Biochemist: The target is a DUF2237 domain-containing protein from Acinetobacter: MSFHPDPKINRLNVFGEPLASCCFDPITGYFRNGFCHTATTDLGQHTMCAQMTSEFLNFSQKVGNDLITPVPEVGFSGLQPGDFWCICVTRWVEAYQAGQAPPVKIHACHQAVLSYVPLNVLMDYAI

The starting nanobody is: QVQLVESGGGLVQPRGSLRLSCAASGFTSSIFLMSWYRQAPGKEREMVSTIFFVFDGSNYSDSVKGRFTISRDNAKNTVYLHMNSLKPEDTAVYYCNALVRGGEPWGQGTQVTVSS

The predicted pose of the binder on its target:
Amino acid sequence: MSFHPDPKINRLNVFGEPLASCCFDPITGYFRNGFCHTATTDLGQHTMCAQMTSEFLNFSQKVGNDLITPVPEVGFSGLQPGDFWCICVTRWVEAYQAGQAPPVKIHACHQAVLSYVPLNVLMDYAI
Amino acid sequence: QVQLVESGGGLVQPRGSLRLSCAASGFTSSIFLMSWYRQAPGKEREMVSTIFFVFDGSNYSDSVKGRFTISRDNAKNTVYLHMNSLKPEDTAVYYCNALVRGGEPWGQGTQVTVSS
């Protein structure tokens, strides 16, 4: 997890346009409002709207980022292939290094992602 | 765990040059990228330059484009910031930072002072 100074919380995507919604069912986002919004308190940087694949979900579980198992205490039902979710940027980069990175809903990826992943790389994974 | 050791700061005349070094040790295979940040007194810490380990390329803040160059020695896990055409407004503590699996370690900082 990383901390990145965020002196002004903006609502822009990686193109500098208004951030698109990621998903409302399952409802996602650090603030559980369906958007990959962030704040200085979001130490995980849940800024990438990704579409889950079997490969990414299985890889993530193996490396300690279990997105499959429900956590009813916080209303997390677990994810399945095809679901969209605001994931931690570092988990996406980890998966990319392993050849397992999922595609992204690029207009729903927060501008802060660009501090971690070049835009041209994100565009190769855009859906 | 990754540790970062900075070196190369100092006092320099305007339009002079310096090279900062940041040596990474420990589980260096976990490094995704390394960055230089700087913080002048009374100001917020700001990104100066980033070099990607997982991806090709590097980024620069607008204030340093064309004057600073970030590079790395792949064999040594060392990142350099080559600072040219230095200005008094470049005076700051420069921090090395890495994004790694499980963390974001920082160096202790090295002072760069550009006398007017």
């Amino acid at each position: 997890m990383s901390f990145h100074p965020d002196p002004k919380i903006n609502r822009l995507n990686v193109f500098g346009e208004p951030l698109a919604s990621c998903c409302f069912d399952p409802i996602t986002g650090y603030f559980r409002n369906g958007f990959c919004h962030t704040a200085t308190t979001d130490l995980g940087q849940h800024t990438m709207c990704a579409q889950m694949t079997s490969e990414f979900l299985n890889f993530s579980q193996k490396v300690g980022n279990d997105l499959i198992t429900p956590v009813p205490e916080v209303g997390f039902s677990g994810l399945q292939p095809g679901d969209f979710w605001c994931i931690c940027v570092t988990r996406w980069v980890e998966a990319y290094q392993a050849g397992q990175a999922p595609p992204v809903k690029i207009h729903a990826c927060h501008q802060a992602v660009l501090s971690y992943v070049p835009l041209n790389v994100l565009m190769d994974y855009a859906i | 765990q990754v540790q970062l050791v900075e070196s190369g700061g100092g006092l320099v005349q305007p339009r002079g040059s310096l090279r900062l070094s940041c040596a990474a040790s420990g589980f260096t295979s976990s490094i995704f990228l390394m960055s230089w940040y700087r913080q002048a007194p009374g100001k917020e810490r700001e990104m100066v330059s980033t070099i990607f380990f997982v991806f090709d390329g590097s980024n620069y803040s607008d204030s340093v484009k064309g004057r600073f160059t970030i590079s790395r020695d792949n064999a040594k896990n060392t990142v350099y910031l080559h600072m040219n055409s230095l200005k008094p407004e470049d005076t700051a503590v420069y921090y090395c930072n890495a994004l790694v699996r499980g963390g974001e370690p920082w160096g202790q900082g090295t002072q760069v002072t550009v006398s007017s």

How does it sit?

Structural biologist: All structures and binding outcomes here are computed, with no experiment behind them. Numbering runs sequentially along each chain. The binder's CDR2 covers a largely hydrophobic patch, with Phe55 against target Trp92, Val93, Tyr96, Val117, Pro118 and Val121, and Phe52 and Val54 alongside. In CDR1, Phe32 rests on the target's helical Val93, Glu94 and Gln97. Binder Leu33 and, in CDR3, Leu99 meet target Tyr116, and Leu99 also reaches Thr90.

Biochemist: What about changing the binder's phenylalanine 55 to isoleucine, leucine 99 to phenylalanine, arginine 101 to aspartate and glutamate 104 to leucine?

Structural biologist: Besides the Phe55 and Leu99 contacts, Arg101 grazes target Glu94 and Gln97, while Glu104 has no steady partner. The design is disfavored by the calculation. No reliable pose emerges, and the four edits cannot be separated.

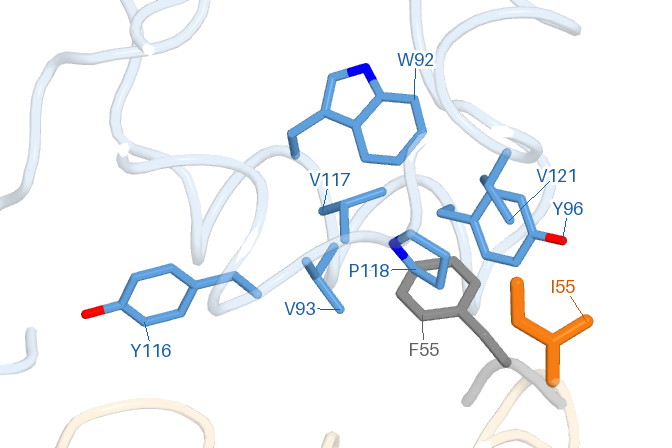
Phenylalanine 55 to isoleucine, overlaid on the earlier pose near target Trp92, Tyr96 and Pro118, with the old side chain gray, the new orange and target residues blue. Each close-up shows one of several predicted models, with close polar atoms joined by dashes; a bond that most other predictions lack is treated as absent in the text.

Biochemist: And aspartate 56 to proline with arginine 101 to aspartate?

Structural biologist: Asp56 only brushes target Pro118, and Arg101 is similarly peripheral. This is predicted to improve binding greatly and becomes the reference. Pro56 and Asp101 just graze target Pro118 and Thr90, respectively, but the pose shifts. Binder Phe32 gains Tyr116, Phe52 gains Val117 and Leu99 gains Ser115, while some contacts, including Phe55 with Trp92, disappear. Proline may stiffen CDR2, though neither edit is isolated.

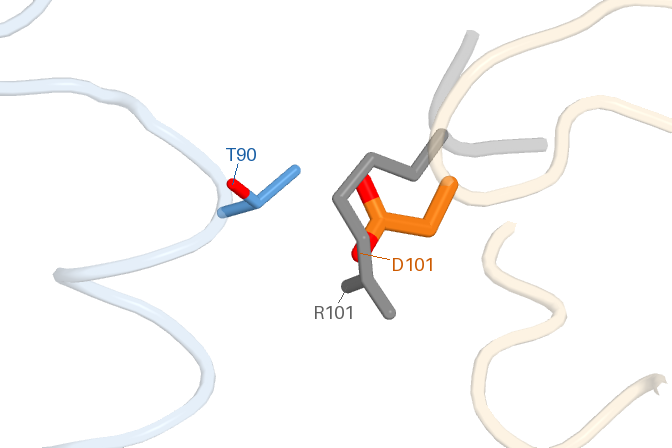
Arginine 101 to aspartate near target Thr90, with the old binder overlaid on the new pose.

Biochemist: From there, phenylalanine 55 to isoleucine and aspartate 101 to arginine?

Structural biologist: Phe55 fills the patch around target Tyr96, and Asp101 skims Thr90. The pair comes out far behind in the prediction, without a dependable pose. Isoleucine may be unable to cover the surface that a flat ring does.

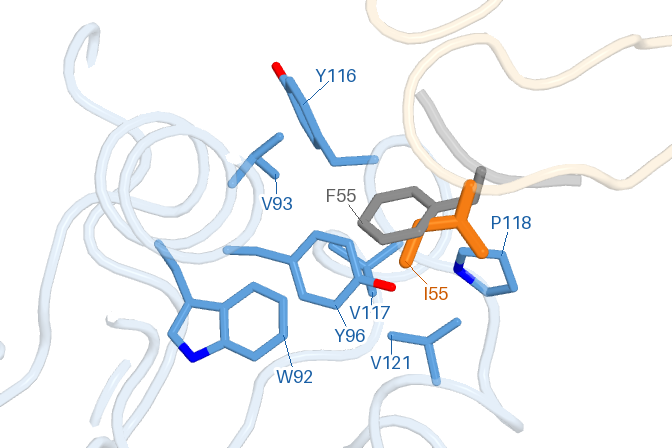
Phenylalanine 55 to isoleucine, overlaid on the earlier pose near target Val93, Tyr96 and Pro118.

Biochemist: Phenylalanine 32 to isoleucine with phenylalanine 55 to valine?

Structural biologist: Phe32 now lies on target Thr90, Val93 and Tyr116, and Phe55 on its usual patch. The calculation strongly disfavors this design. Its placement is uncertain, plausibly because both broad rings give way to smaller side chains.

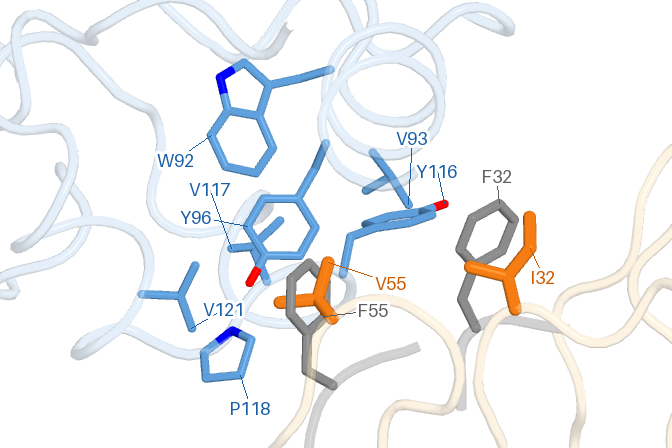
Phenylalanine 55 to valine and phenylalanine 32 to isoleucine, with target Val93, Tyr96 and Tyr116.

Biochemist: What does leucine 99 to isoleucine do alone?

Structural biologist: Leu99 sits against target Ser115 and Tyr116. The edit is predicted to be beneficial and is carried forward. Ile99 keeps only Tyr116, so added contact is not the explanation. Branching nearer the backbone might steady CDR3.

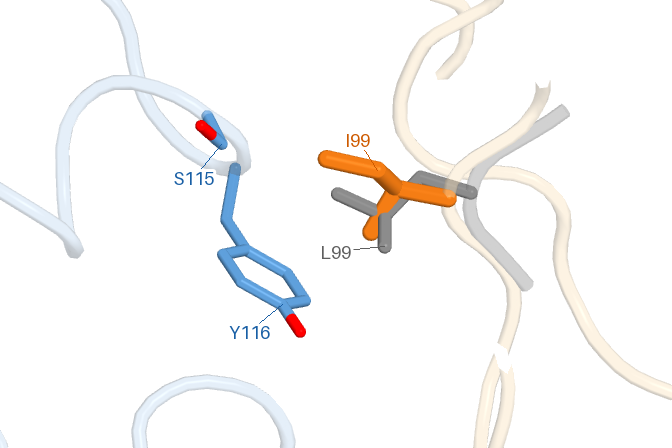
Leucine 99 to isoleucine beside target Ser115 and Tyr116.

Biochemist: Phenylalanine 55 to tyrosine, plus aspartate 101 to glutamate?

Structural biologist: Phe55 is still on the hydrophobic patch, with Asp101 just reaching target Thr90. These edits are expected to reduce affinity sharply. No convincing pose remains. A hydroxyl may fit poorly in that patch, although Glu101 could contribute.

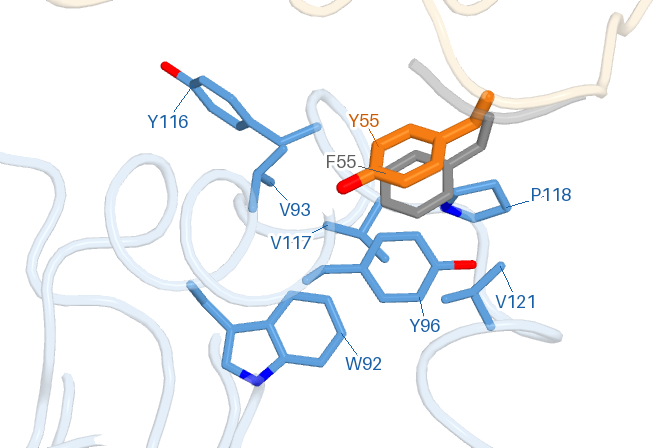
Phenylalanine 55 to tyrosine, overlaid on the earlier pose near target Tyr96, Val117 and Val121.

Biochemist: How about phenylalanine 32 to tyrosine and glutamate 104 to tyrosine?

Structural biologist: Phe32 contacts target Thr90, Val93 and Tyr116, while Glu104 has no lasting contact. The design comes out behind in the prediction. Yet Tyr32 keeps those partners, and Tyr104 meets target Asp6 and hydrogen-bonds to Tyr116. The contacts don't account for the result.

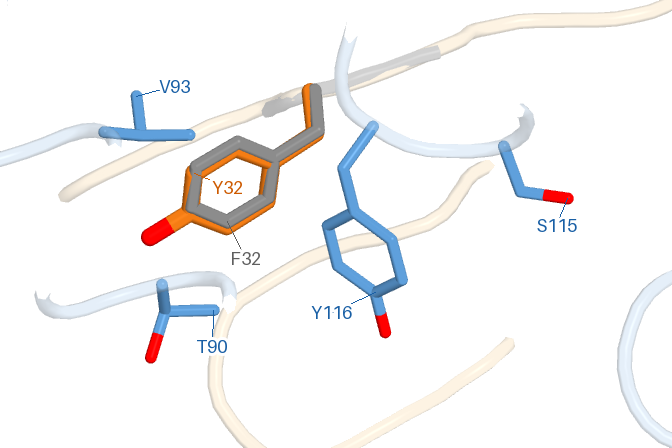
Phenylalanine 32 to tyrosine among target Thr90, Val93 and Tyr116.

Biochemist: Phenylalanine 32 to valine with phenylalanine 55 to glutamine?

Structural biologist: Both rings lean on target Val93 and their other partners. Replacing them is predicted to impair binding severely. The pose becomes unreliable, probably from lost bulk and a polar amide facing hydrophobic surface.

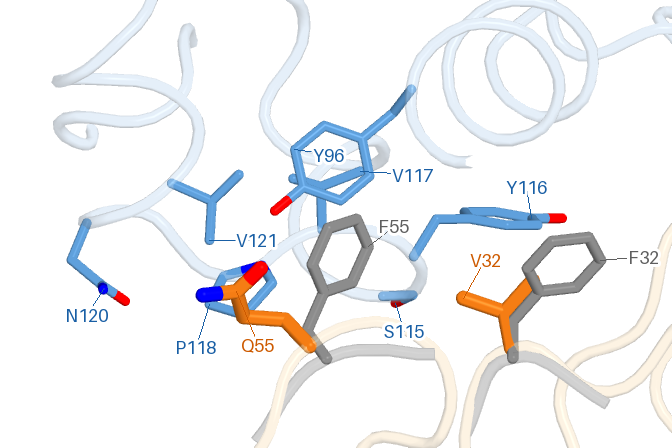
Phenylalanine 55 to glutamine and phenylalanine 32 to valine, overlaid on the earlier pose near target Tyr96, Tyr116 and Pro118.

Biochemist: And phenylalanine 32 to leucine by itself?

Structural biologist: The ring spans target Thr90, Val93 and Tyr116. This edit is predicted to be highly deleterious. Leu32 retains only Val93, and gains elsewhere, including a hydrogen bond from binder Asn59 to the target's Leu114 backbone, don't compensate. Hydrophobicity alone seems insufficient here.

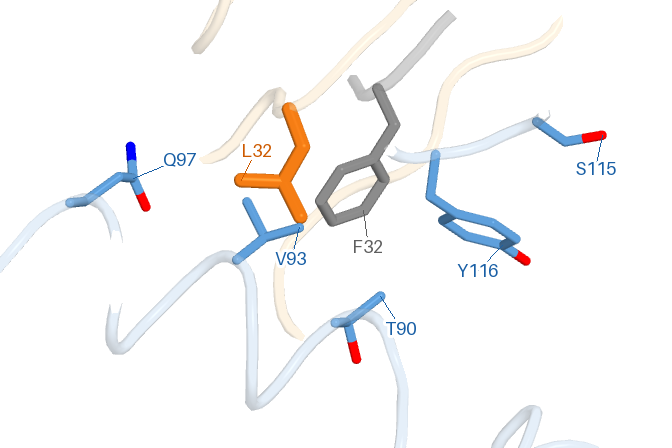
Phenylalanine 32 to leucine near target Thr90, Val93 and Tyr116.

Biochemist: Suppose we combine methionine 34 to isoleucine, asparagine 59 to leucine, aspartate 101 to arginine and glutamate 104 to asparagine?

Structural biologist: Of these, only Asp101 has a contact, a faint one with target Thr90. The design is favored by the calculation and becomes the reference. Leu59 settles on target Ser115 and Arg101 against Glu94, while Ile34 and Asn104 make no steady contact. The pose shifts, returning binder Phe32 to Glu94 and Gln97, and Leu33 to Tyr116. Added packing and a positive charge near Glu94 may help, but the credit belongs to the set.

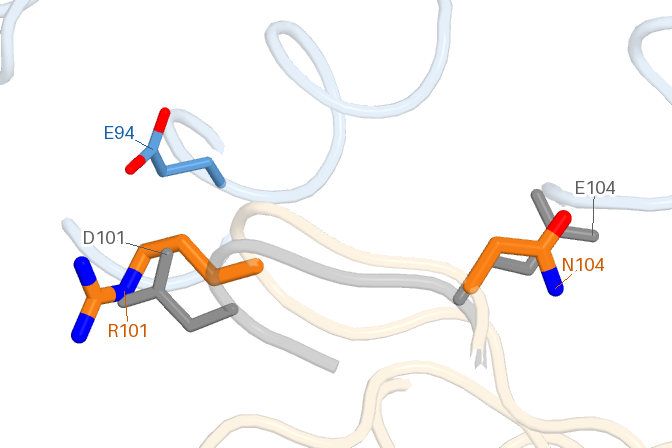
Aspartate 101 to arginine and glutamate 104 to asparagine, with target Glu94 and the old binder overlaid on the new pose.

Biochemist: Then threonine 28 to isoleucine, leucine 59 to asparagine, isoleucine 99 to leucine and asparagine 104 to glutamate?

Structural biologist: Leu59 rests on target Ser115 and Ile99 on Tyr116; the other two lack steady partners. This comes out far behind in the prediction. Leu99 adds Thr90, but Asn59 merely grazes Leu114, and binder Phe52 also leaves Ser115. Loosening that edge may be costly.

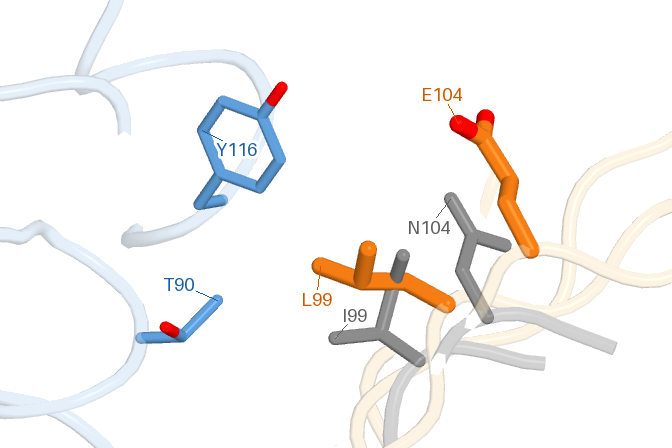
Isoleucine 99 to leucine and asparagine 104 to glutamate, with target Thr90 and Tyr116.

Biochemist: Leucine 59 to valine with isoleucine 99 to glutamate?

Structural biologist: Their partners are again target Ser115 and Tyr116. A large drop in affinity is expected. Val59 only brushes Leu114, and Glu99 stays on Tyr116. Valine may be too short, and a carboxylate probably suits that ring poorly.

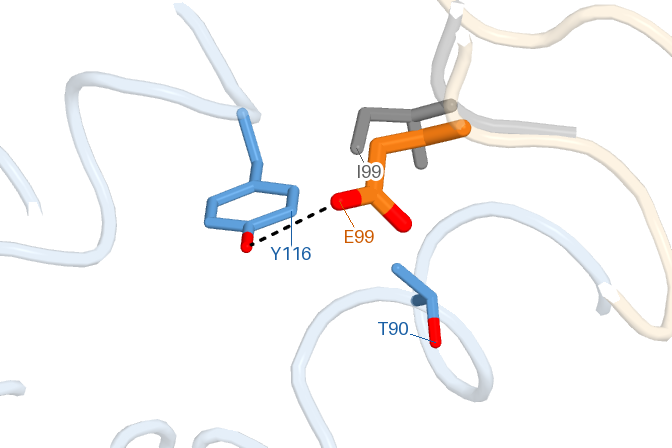
Isoleucine 99 to glutamate near target Thr90 and Tyr116.

Biochemist: What of proline 56 to aspartate, serine 58 to threonine, leucine 59 to asparagine and isoleucine 99 to leucine?

Structural biologist: Pro56 skims target Pro118, Ser58 has no steady partner, and Leu59 and Ile99 hold Ser115 and Tyr116. The calculation heavily disfavors the combination. Leu99 adds Thr90 and binder Arg101 forms a salt bridge with Glu94, but none of the edited CDR2 residues holds the target, which may matter more.

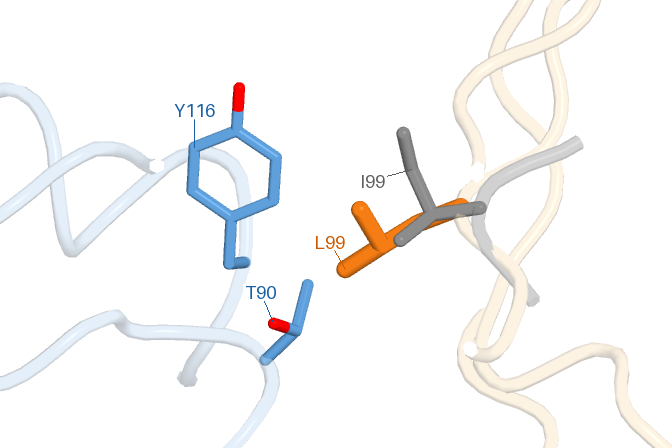
Isoleucine 99 to leucine beside target Thr90 and Tyr116.

Biochemist: And just leucine 59 to asparagine with isoleucine 99 to leucine?

Structural biologist: They start on target Ser115 and Tyr116. This pair suffices to impair predicted binding greatly. Asn59 slips to a glancing contact with Leu114, Leu99 adds Thr90, and binder Arg101 trades Glu94 for a hydrogen bond to Gln97. The result fits the earlier preference for Ile99, with Leu59 possibly contributing.

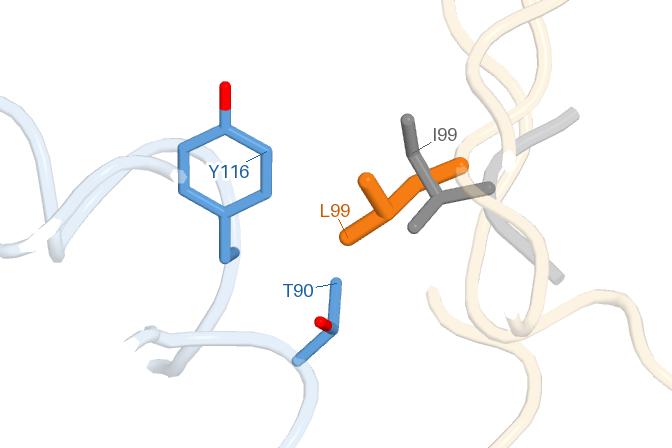
Isoleucine 99 to leucine, shown with target Thr90 and Tyr116.

Biochemist: How does phenylalanine 32 to leucine fare in this reference?

Structural biologist: Here the ring covers target Val93, Glu94 and Gln97. The edit is predicted to be strongly deleterious. Leu32 touches Thr90 and Val93 instead, and binder Leu59 loses Ser115. The ring's breadth appears to matter in both poses.

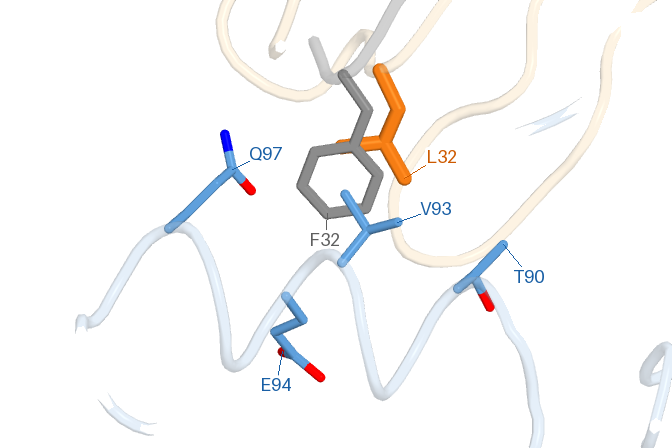
Phenylalanine 32 to leucine near target Thr90, Val93, Glu94 and Gln97.

Biochemist: And phenylalanine 32 to leucine with arginine 101 to asparagine?

Structural biologist: Both original residues lean on target Glu94, with Phe32 also on Val93 and Gln97. The design is disfavored by the calculation, though less than Leu32 alone. Leu32 again meets Thr90 and Val93, Asn101 grazes the helix, and Leu59 loses Ser115. A new contact between binder Tyr37 and target Phe3 may soften the loss.

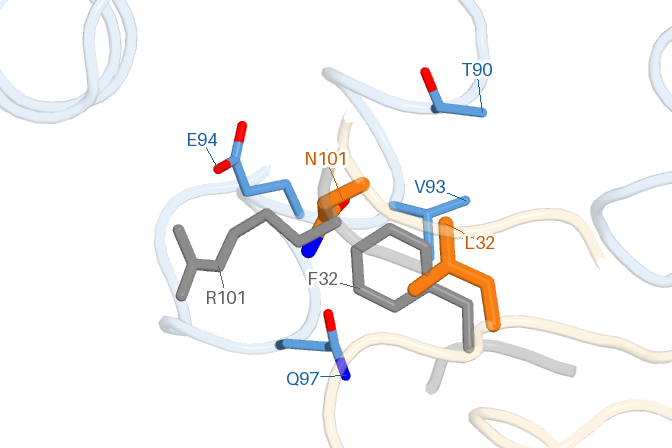
Phenylalanine 32 to leucine and arginine 101 to asparagine, with target Val93, Glu94 and Gln97.

Biochemist: Which design is best overall?

Structural biologist: The one carrying Ile34, Pro56, Leu59, Ile99 and Asn104, with Arg101 restored. It comes out far ahead of the start in the prediction, with a confidently modelled interface: QVQLVESGGGLVQPRGSLRLSCAASGFTSSIFLISWYRQAPGKEREMVSTIFFVFPGSLYSDSVKGRFTISRDNAKNTVYLHMNSLKPEDTAVYYCNAIVRGGNPWGQGTQVTVSS

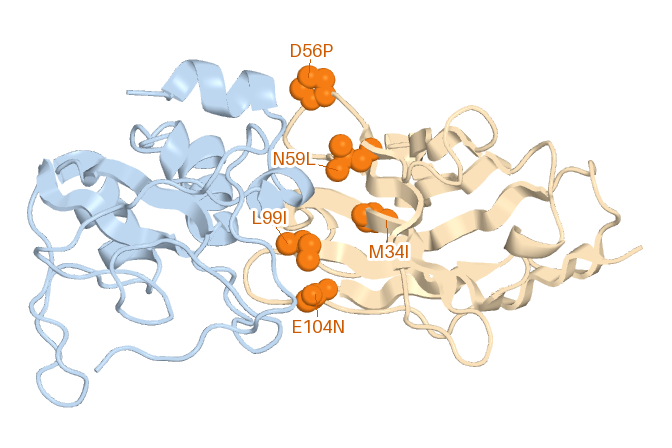
The final complex, with the target pale blue, the binder pale orange and side chains differing from the start as orange spheres.

Biochemist: So what does this target want?

Structural biologist: The predictions favor phenylalanine at binder position 32, against target Val93, Glu94 and Gln97, and at 55, on the patch around Tyr96 and Pro118. Every replacement of Phe55 loses a reliable pose, though always alongside other edits. Binder Leu33, Phe52 and Val54 supply further hydrophobic packing, and isoleucine is preferred to leucine at 99, against target Tyr116. Pro56, Leu59 on target Ser115 and Arg101 near Glu94 belong to favored combinations, without being isolated.

The calculations argue against shrinking either ring and, more tentatively, against adding polarity at 55, 59 or 99. An extra hydrogen bond or salt bridge does not by itself signal better predicted binding.